Design review of a minibinder against a nucleotidyltransferase domain-containing protein

The target was a nucleotidyltransferase domain-containing protein from Actinomycetes.

Target sequence: MTFEAFLARALRDPQVLGVVLSGSQAREGAATAHSDHDVYLIVTDASAATPSRGAVLDVAVMTLDEFRDHALPGSGTEWNRYSFAYAKVLKDAGGIGELVAAKGALSPGEARVLAPQALGGFLNGVYRCLKNDRAGDALGARLDGAESLPYYLEYVFALHGRVRPYNKYLAWELRRHPLSLPMWAADELLPRLAAALSPEVARAVRGLLNELEPHARAAGHGDVFDGWGDDLAFMRGE

Starting binder sequence: NKEKYRALYEEAKALLAYYAAKFAAGELTEEEFEESKQISADLFKLRYKVPDDPELFDQVIELLIEYGKFQNLVIRKMWN

Backbone model:
């Protein structure tokens, strides 16, 4: 079934409350000739619709009650939140657009909670990376350094009220929707992330920490750094 | 519903104090740590579902921040 035929059916079906397009087809300039359509079908409890996965069309199905909580913090499905950033609502039979918008960006309250948590995860990974490097454990350093990077990205995007992109959309997002500072531009940040995935991981993650710290303190997150006490000087390379 | 939601907030606040005391005593169990994470999830749900009550919204946010600080401290001690 083509996407156009699927959409026409969904638009006519009174049991379909919403059609939400996500993935590369929802992100201007991200689709290729081989991209499929990633679709969320939001339905009534009476619907017989079932999820499907085809060569060109992937359909997830949720009732409206399931969708209200889906992907939000506390849901257990937080891993799917970025799907709703830049998503297109193609059918809205009541409140779907508002639900999509609430998932696709962080509210100020969410950012206040989630940002310092992500910063804590980044610092934990940096600390472990640097300890392993000091001990001569190159593999351990690379594993812990790599594990720190998702937290770094989550933190930086949370500072901007945004959901961390999936890895495959990171370059696209940095270029199409720049962050606030040149240090986070695609051409600046992506090489630094690559260095943190190399034998130079210890130097690279320490560099990320030292660059980030003044901005994190200016944002009110100095207590996350200060909680490290004497270990903070080690982490900075002092 | 306002009174019910405030009671849930107060219970979560008391539980954090209990978990922090157990952690300081070296007695926090892995199960209790996981419980604290579930309470954070429940507080997030409360934040999204509570009627317009700006005071409770602010209190829930502050409590979530404190839960996160506690959890980061436990994780730091477990892995260092």
């Amino acid at each position: 079934m083509t996407f156009e035929a699927f959409l026409a059916r969904a638009l006519r079906d009174p049991q379909v409350l919403g059609v939400v397009l996500s993935g590369s087809q929802a992100r201007e300039g991200a689709a290729t000739a081989h991209s499929d359509h990633d679709v969320y079908l939001i339905v009534t409890d009476a619907s017989a619709a079932t999820p499907s996965r085809g060569a060109v069309l992937d359909v997830a199905v949720m009732t409206l009650d399931e969708f209200r909580d889906h992907a939000l913090p506390g849901s257990g499905t937080e891993w799917n939140r970025y799907s709703f950033a830049y998503a297109k609502v193609l059918k809205d039979a009541g409140g779907i657009g508002e639900l999509v918008a609430a998932k696709g960006a962080l509210s100020p309250g969410e950012a206040r909670v989630l940002a310092p948590q992500a910063l804590g995860g980044f610092l934990n990974g940096v600390y472990r990376c640097l300890k392993n490097d000091r001990a001569g454990d190159a593999l351990g350093a690379r594993l812990d350094g790599a594990e720190s990077l998702p937290y770094y990205l989550e933190y930086v995007f949370a500072l901007h009220g945004r959901v961390r992109p999936y890895n495959k959309y990171l370059a696209w997002e940095l270029r199409r929707h720049p962050l606030s500072l040149p240090m986070w531009a695609a051409d600046e940040l992506l090489p630094r992330l690559a260095a943190a995935l190399s034998p130079e991981v210890a130097r690279a993650v320490r560099g990320l920490l030292n660059e980030l710290e003044p901005h994190a303190r200016a944002a009110g997150h100095g207590d996350v750094f200060d909680g490290w006490g004497d270990d903070l000087a080690f982490m900075r390379g002092e | 519903n306002k009174e019910k939601y405030r009671a849930l907030y107060e219970e979560a606040k008391a539980l954090l104090a209990y978990y922090a005391a157990k952690f300081a005593a070296g007695e926090l169990t892995e199960e209790e740590f996981e419980e604290s994470k579930q309470i954070s999830a429940d507080l997030f749900k409360l934040r999204y579902k509570v009627p317009d009550d700006p005071e409770l919204f602010d209190q829930v946010i502050e409590l979530l921040i404190e839960y996160g600080k506690f959890q980061n401290l436990v994780i730091r001690k477990m892995w260092n």

All structures and effects on binding described here came from computational prediction, and none was measured in a laboratory.

Round 1 took the starting binder as its template and made two swaps in helix 2, p.Lys45Asn and p.Tyr48Ala. This form was predicted to grip the target far less tightly. Binder Tyr48 had rested against target Leu72, Pro73 and Glu110, hydrogen bonding to the glutamate, while Lys45 had only grazed target Asp69 and Gly74. The variant could not be placed reliably. Losing the ring was a plausible cause, but the two swaps were not separated.

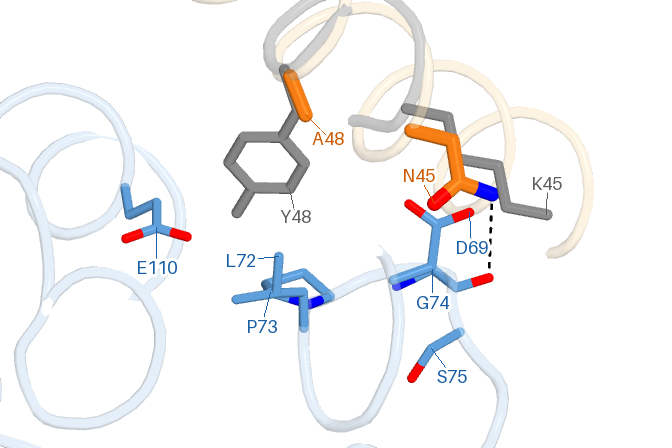
The p.Lys45Asn and p.Tyr48Ala swaps near target Asp69, Leu72, Pro73, Gly74 and Glu110, with old side chains gray, new ones orange and target residues blue. Dashes in these pictures mark polar contacts in a single prediction; some don't hold up in repeat predictions, and the text doesn't count them.

Round 2 tried p.Leu64Tyr in helix 3, and the predicted verdict was a greatly impaired binder. Binder Leu64 had made a hydrophobic contact with target Val113. No dependable binding arrangement emerged with tyrosine, perhaps because its longer, rigid ring and polar tip did not fit there.

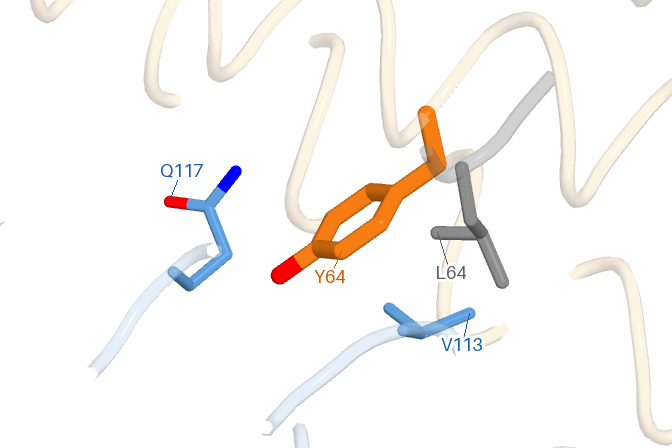
The p.Leu64Tyr swap beside target Val113 and Gln117.

Round 3 combined p.Phe44Thr in helix 2 with p.Lys69Tyr in helix 3. Relative to the template, the pair made a far poorer binder in the prediction. Binder Phe44 had covered target Pro73, Val113 and Leu114, and binder Lys69 had formed a salt bridge with target Asp223. The variant's position on the target was uncertain. It had given up both hydrophobic bulk at one site and a charge pair at the other, and either loss could have mattered.

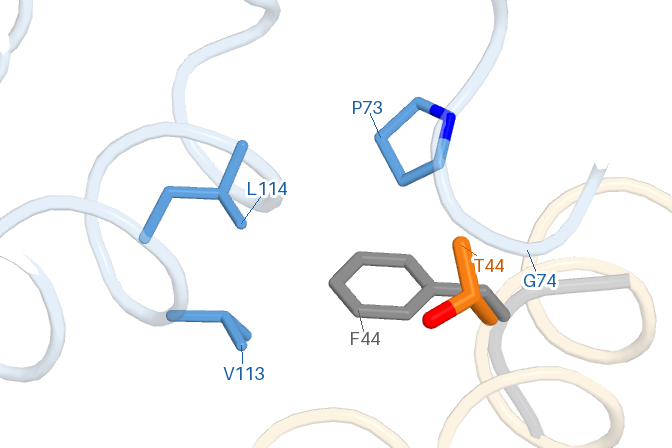
The p.Phe44Thr swap, with the variant laid onto the earlier design's pose, beside target Pro73, Gly74, Val113 and Leu114.

In round 4, the binder bearing p.Ala41Ser and p.Phe44Leu was expected to engage the target much less tightly than the template. Binder Ala41 had sat against target Gly74, a helical turn from the binder's Phe44. Again no trustworthy complex resulted. Serine added polarity at a close contact, while leucine, though hydrophobic, may have been too small to stand in for the ring.

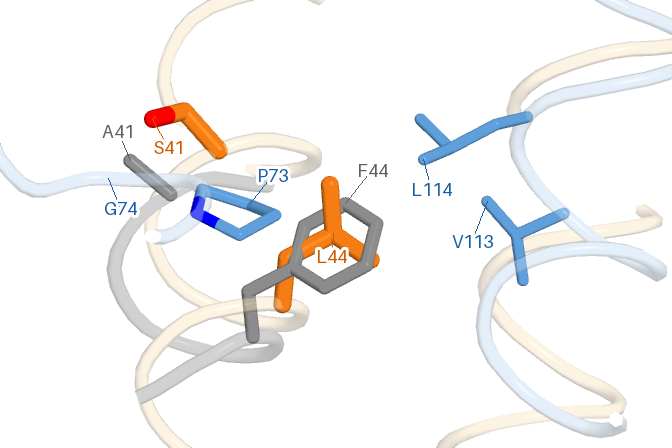
The p.Phe44Leu and p.Ala41Ser swaps with target Pro73, Gly74, Val113 and Leu114.

Round 5 paired p.Lys45His with p.Ile61Met, a form computed to hold the target far less tightly. Ile61, in the binder's helix 3, had lain against target Gly109 and Val113, whereas binder Lys45 had made only glancing contact. The modelled binder found no convincing placement. A flexible methionine might have fitted less snugly than branched isoleucine, although the histidine could also have been responsible.

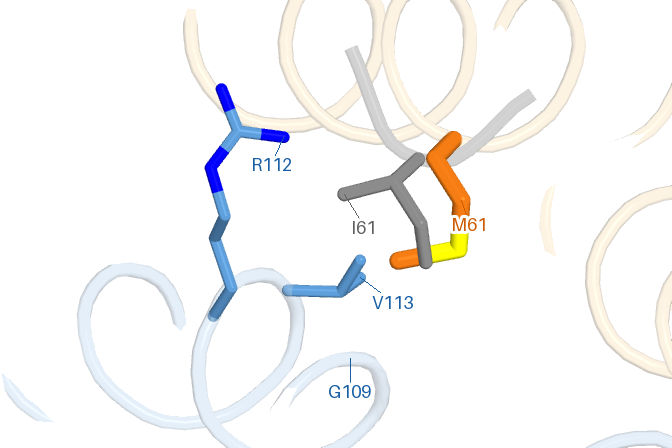
The p.Ile61Met swap near target Gly109, Arg112 and Val113.

Round 6 tried p.Phe44Trp, and the predicted verdict was a greatly improved binder. Tryptophan kept the contacts with target Pro73, Val113 and Leu114 and extended to Gly74 and Glu110. Elsewhere, binder Asn72 gained a hydrogen bond to the backbone of target Gln117. The larger ring system probably filled the space between the target's loop and helix more completely. This variant became the template.

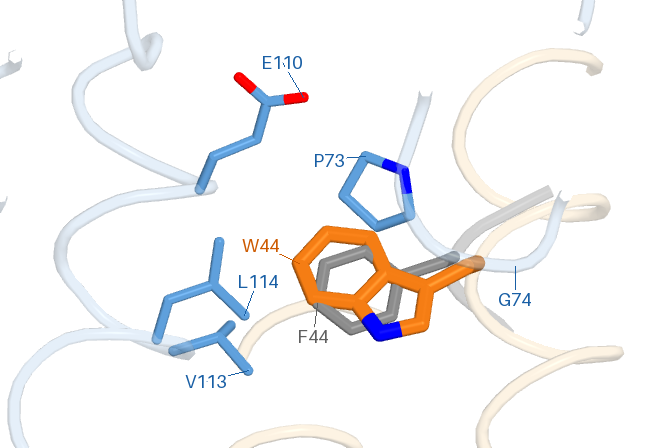
The p.Phe44Trp swap among target Pro73, Gly74, Glu110, Val113 and Leu114.

Round 7 introduced p.Trp79Phe at the end of helix 3. Relative to the template, it made an equivalent binder in the prediction. Binder Trp79 had leaned on target Arg128, which the smaller phenylalanine scarcely reached, and binder Asn80 picked up a hydrogen bond to target Asn124. Either the tryptophan contact contributed little or the new bond offset its loss. The swap was not kept.

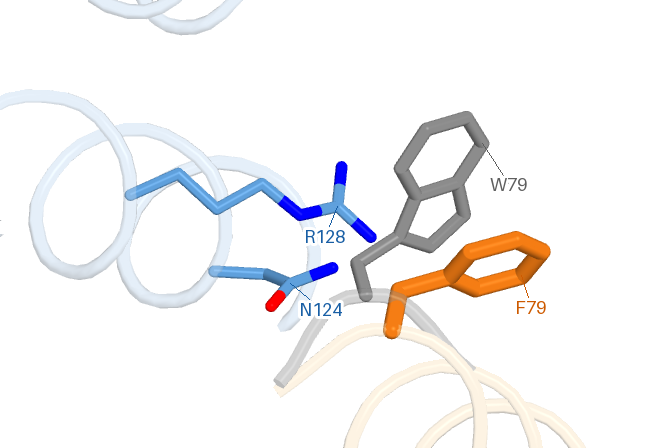
The p.Trp79Phe swap beside target Asn124 and Arg128.

In round 8, the binder bearing p.Asp58Glu in helix 3 was predicted to engage the target about as tightly as the template. The aspartate had no consistent target contact, while glutamate, one methylene longer, formed a salt bridge with target Arg112. Such pairs often gain little when water competes for the charges, which may have applied here. The template stood.

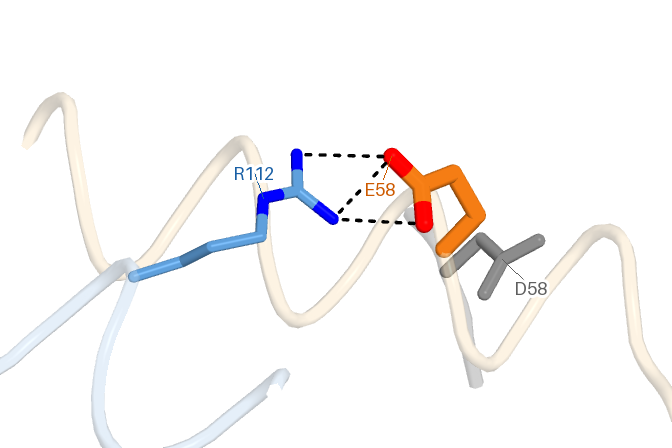
The p.Asp58Glu swap with target Arg112.

Round 9 produced the p.Trp79Tyr form, modelled as gripping the target about as tightly as the template. Tyrosine lay against target Arg128 as tryptophan had. Together with round 7, this suggested that the position had little preference among these aromatic rings. The template retained Trp79.

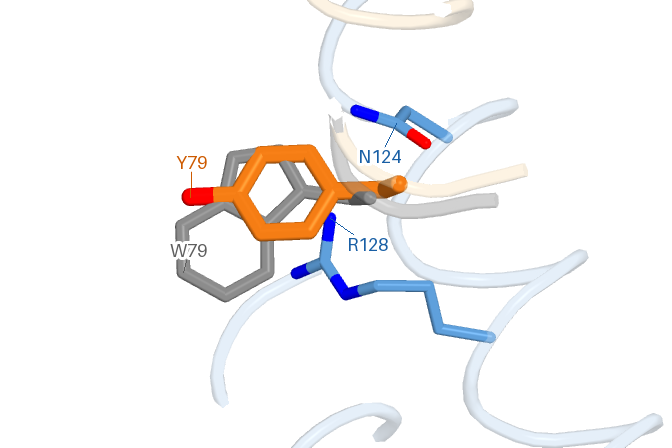
The p.Trp79Tyr swap beside target Asn124 and Arg128.

Round 10 tried p.Tyr48Arg, and the computed verdict was an improved binder. In the template, Tyr48 had touched target Leu72 and hydrogen bonded to target Glu110. Arginine kept the leucine contact and traded that bond for a salt bridge with target Asp69 and a hydrogen bond to the backbone of target Pro73. Its aliphatic stem and charged tip seemed well matched to this mixed surface. Two hydrogen bonds were lost elsewhere, from binder Arg47 to target Ser107 and from binder Asn72 to the backbone of target Gln117. The variant, carrying Trp44 and Arg48, became the template.

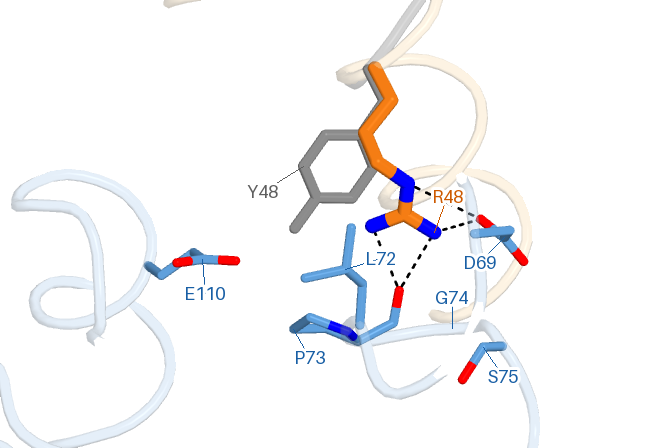
The p.Tyr48Arg swap near target Asp69, Leu72, Pro73 and Glu110.

Round 11 combined p.Arg48Leu and p.Leu64Ile. Relative to the template, they made a far poorer predicted binder. Binder Leu48 still met target Leu72 but could form neither of arginine's polar interactions. Binder Ile64 still met target Val113, while nearby Ile61 and Ile65 lost contact with target Gly109 and Arg112, respectively. The missing polar interactions were a likely cost, but isoleucine's branching might also have disturbed helix 3. Neither swap was kept.

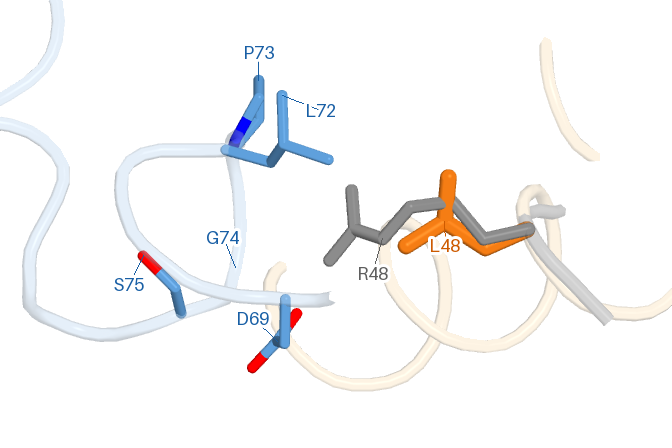
The p.Arg48Leu swap near target Asp69, Leu72 and Pro73.

In round 12, the binder bearing p.Trp44Gln was expected to engage the target far less tightly than the template. Tryptophan had spanned the target's Pro73 and Gly74 loop and the helix carrying Glu110, Val113 and Leu114. Glutamine instead touched target Asp69 and hydrogen bonded to the backbone of target Pro73, and the binder sat differently. This single swap suggested that the large ring anchored the binding arrangement, and Trp44 stayed.

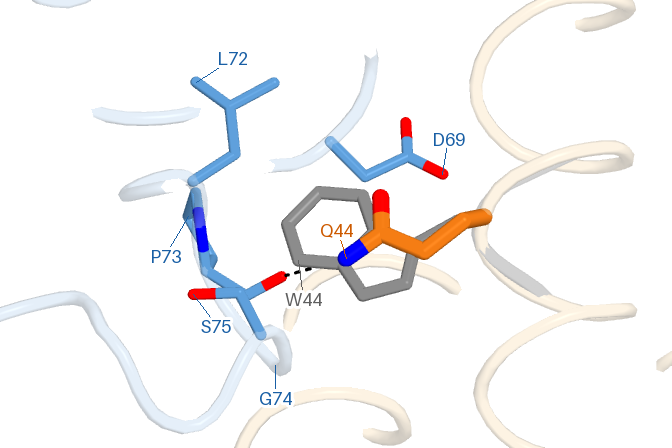
The p.Trp44Gln swap, with the old binder laid onto the new pose, near target Asp69, Leu72, Pro73 and Gly74.

Round 13 repeated p.Asp58Glu, now alongside binder Arg48, and this form was predicted to grip the target about as tightly as the template. Glutamate again bridged to target Arg112 where aspartate had made no lasting contact. The added charge pair thus brought no evident benefit in either background and was left out.

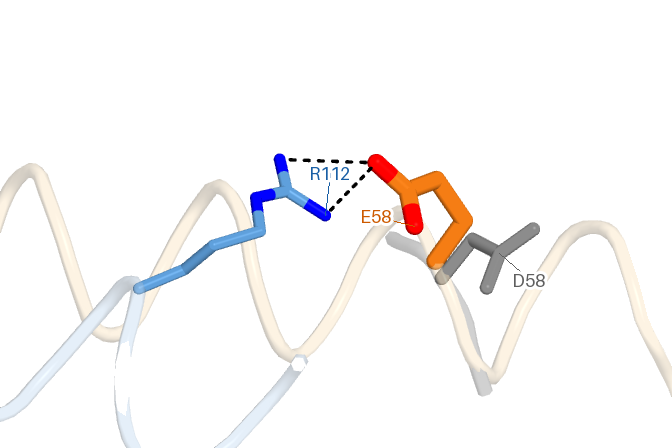
The p.Asp58Glu swap beside target Arg112.

Round 14 tried p.Ile61Tyr, and the predicted verdict was an impaired binder. Tyrosine touched target Gly109 and Val113 just as isoleucine had, so the contacts did not explain the decline. A bulky ring may have been awkward so near the target helix. The template kept Ile61.

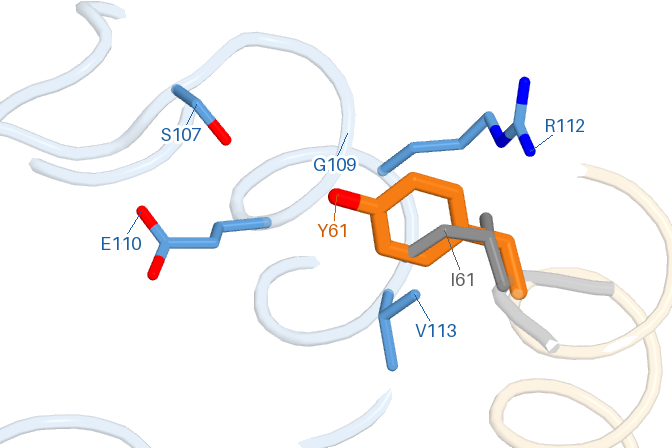
The p.Ile61Tyr swap near target Gly109, Arg112 and Val113.

Round 15 introduced p.Ile65Ala in helix 3, which made a binder computed to be roughly equivalent to the template. Isoleucine had rested on target Arg112 and Val113, whereas alanine only brushed the valine. Binder Asn72 gained a hydrogen bond to the backbone of target Pro116. Bulk at position 65 appeared dispensable, but the swap was not adopted.

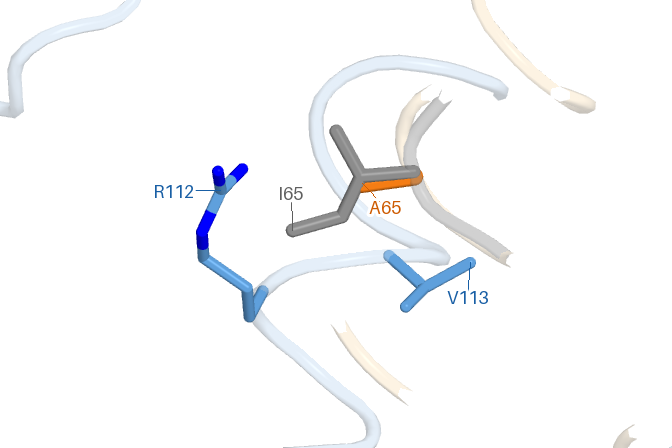
The p.Ile65Ala swap beside target Arg112 and Val113.

In round 16, the binder bearing p.Arg47Lys in helix 2 and p.Asn80Asp at its C-terminus was predicted to engage the target about as tightly as the template. Binder Arg47 had skimmed target Ser107 and Gly109, and lysine settled against the glycine. Binder Asn80 had lain on target Tyr127, while aspartate hydrogen bonded to it and formed a salt bridge with target Lys131. Binder Ile61 shifted from target Gly109 and Val113 to Arg112, and binder Asn72 gained contact with target Gly120 and a hydrogen bond to the Gln117 backbone. Gains and losses may have cancelled, and the template was unchanged.

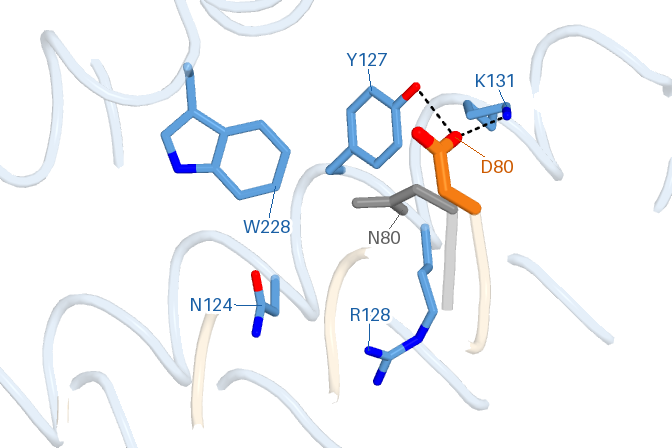
The p.Asn80Asp swap near target Tyr127, Arg128 and Lys131.

Round 17 paired p.Arg47Phe with p.Trp79Phe, a form predicted to grip the target more tightly. Binder Phe47 replaced arginine's faint contacts by lying against target Gly109 and Glu110, while Phe79 again hardly reached target Arg128. Binder Asp58 gained a salt bridge with target Arg112, Ile61 exchanged target Gly109 for Arg112, and the backbone of binder Leu64 hydrogen bonded to target Gln117. Because p.Trp79Phe alone had been neutral, Phe47 was the likelier contributor, perhaps by covering the surface that glycine left open. That comparison came from an earlier template, however. Both swaps were kept.

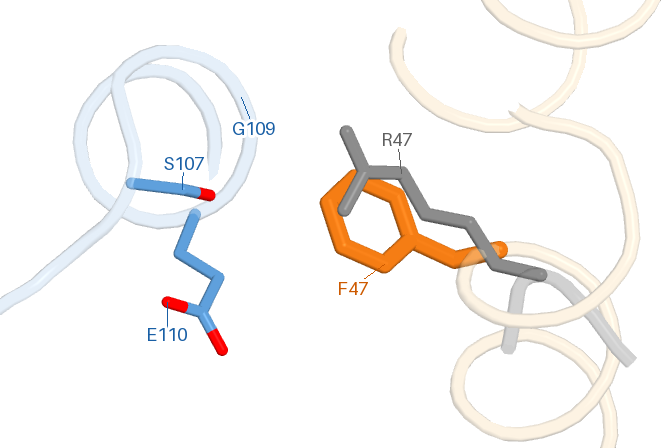
The p.Arg47Phe swap beside target Ser107, Gly109 and Glu110.

The best design overall was that of round 17, carrying p.Phe44Trp, p.Arg47Phe, p.Tyr48Arg and p.Trp79Phe. It was predicted to bind far better than the starting binder, and its interface was modelled with confidence.

Final binder sequence: NKEKYRALYEEAKALLAYYAAKFAAGELTEEEFEESKQISADLWKLFRKVPDDPELFDQVIELLIEYGKFQNLVIRKMFN

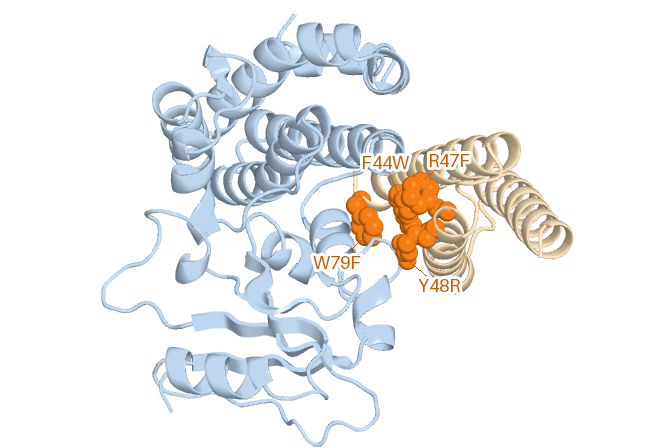
The whole final complex, with the target pale blue, the binder pale orange and the side chains that differ from the start shown as orange spheres.

The predictions favored, above all, a large aromatic side chain at binder position 44, with tryptophan best spanning target Pro73, Val113 and Leu114. They preferred arginine at binder position 48, facing target Asp69 and the neighboring loop, and probably phenylalanine at 47, against target Gly109 and Glu110. On helix 3 they favored aliphatic Ile61 and Leu64 against target Val113. Binder Glu62, Lys69 and Arg76 retained polar interactions with target Arg112, Asp223 and the Gly227 backbone, respectively, although none was tested alone. Binder positions 58, 65 and 79 tolerated the swaps tried.

The predictions argued against glutamine at binder position 44 and tyrosine at 61 or 64. Threonine or leucine at 44 and alanine or leucine at 48 also looked worth avoiding, though these, like the unfavorable swaps at 41, 45 and 69, were seen only in pairs.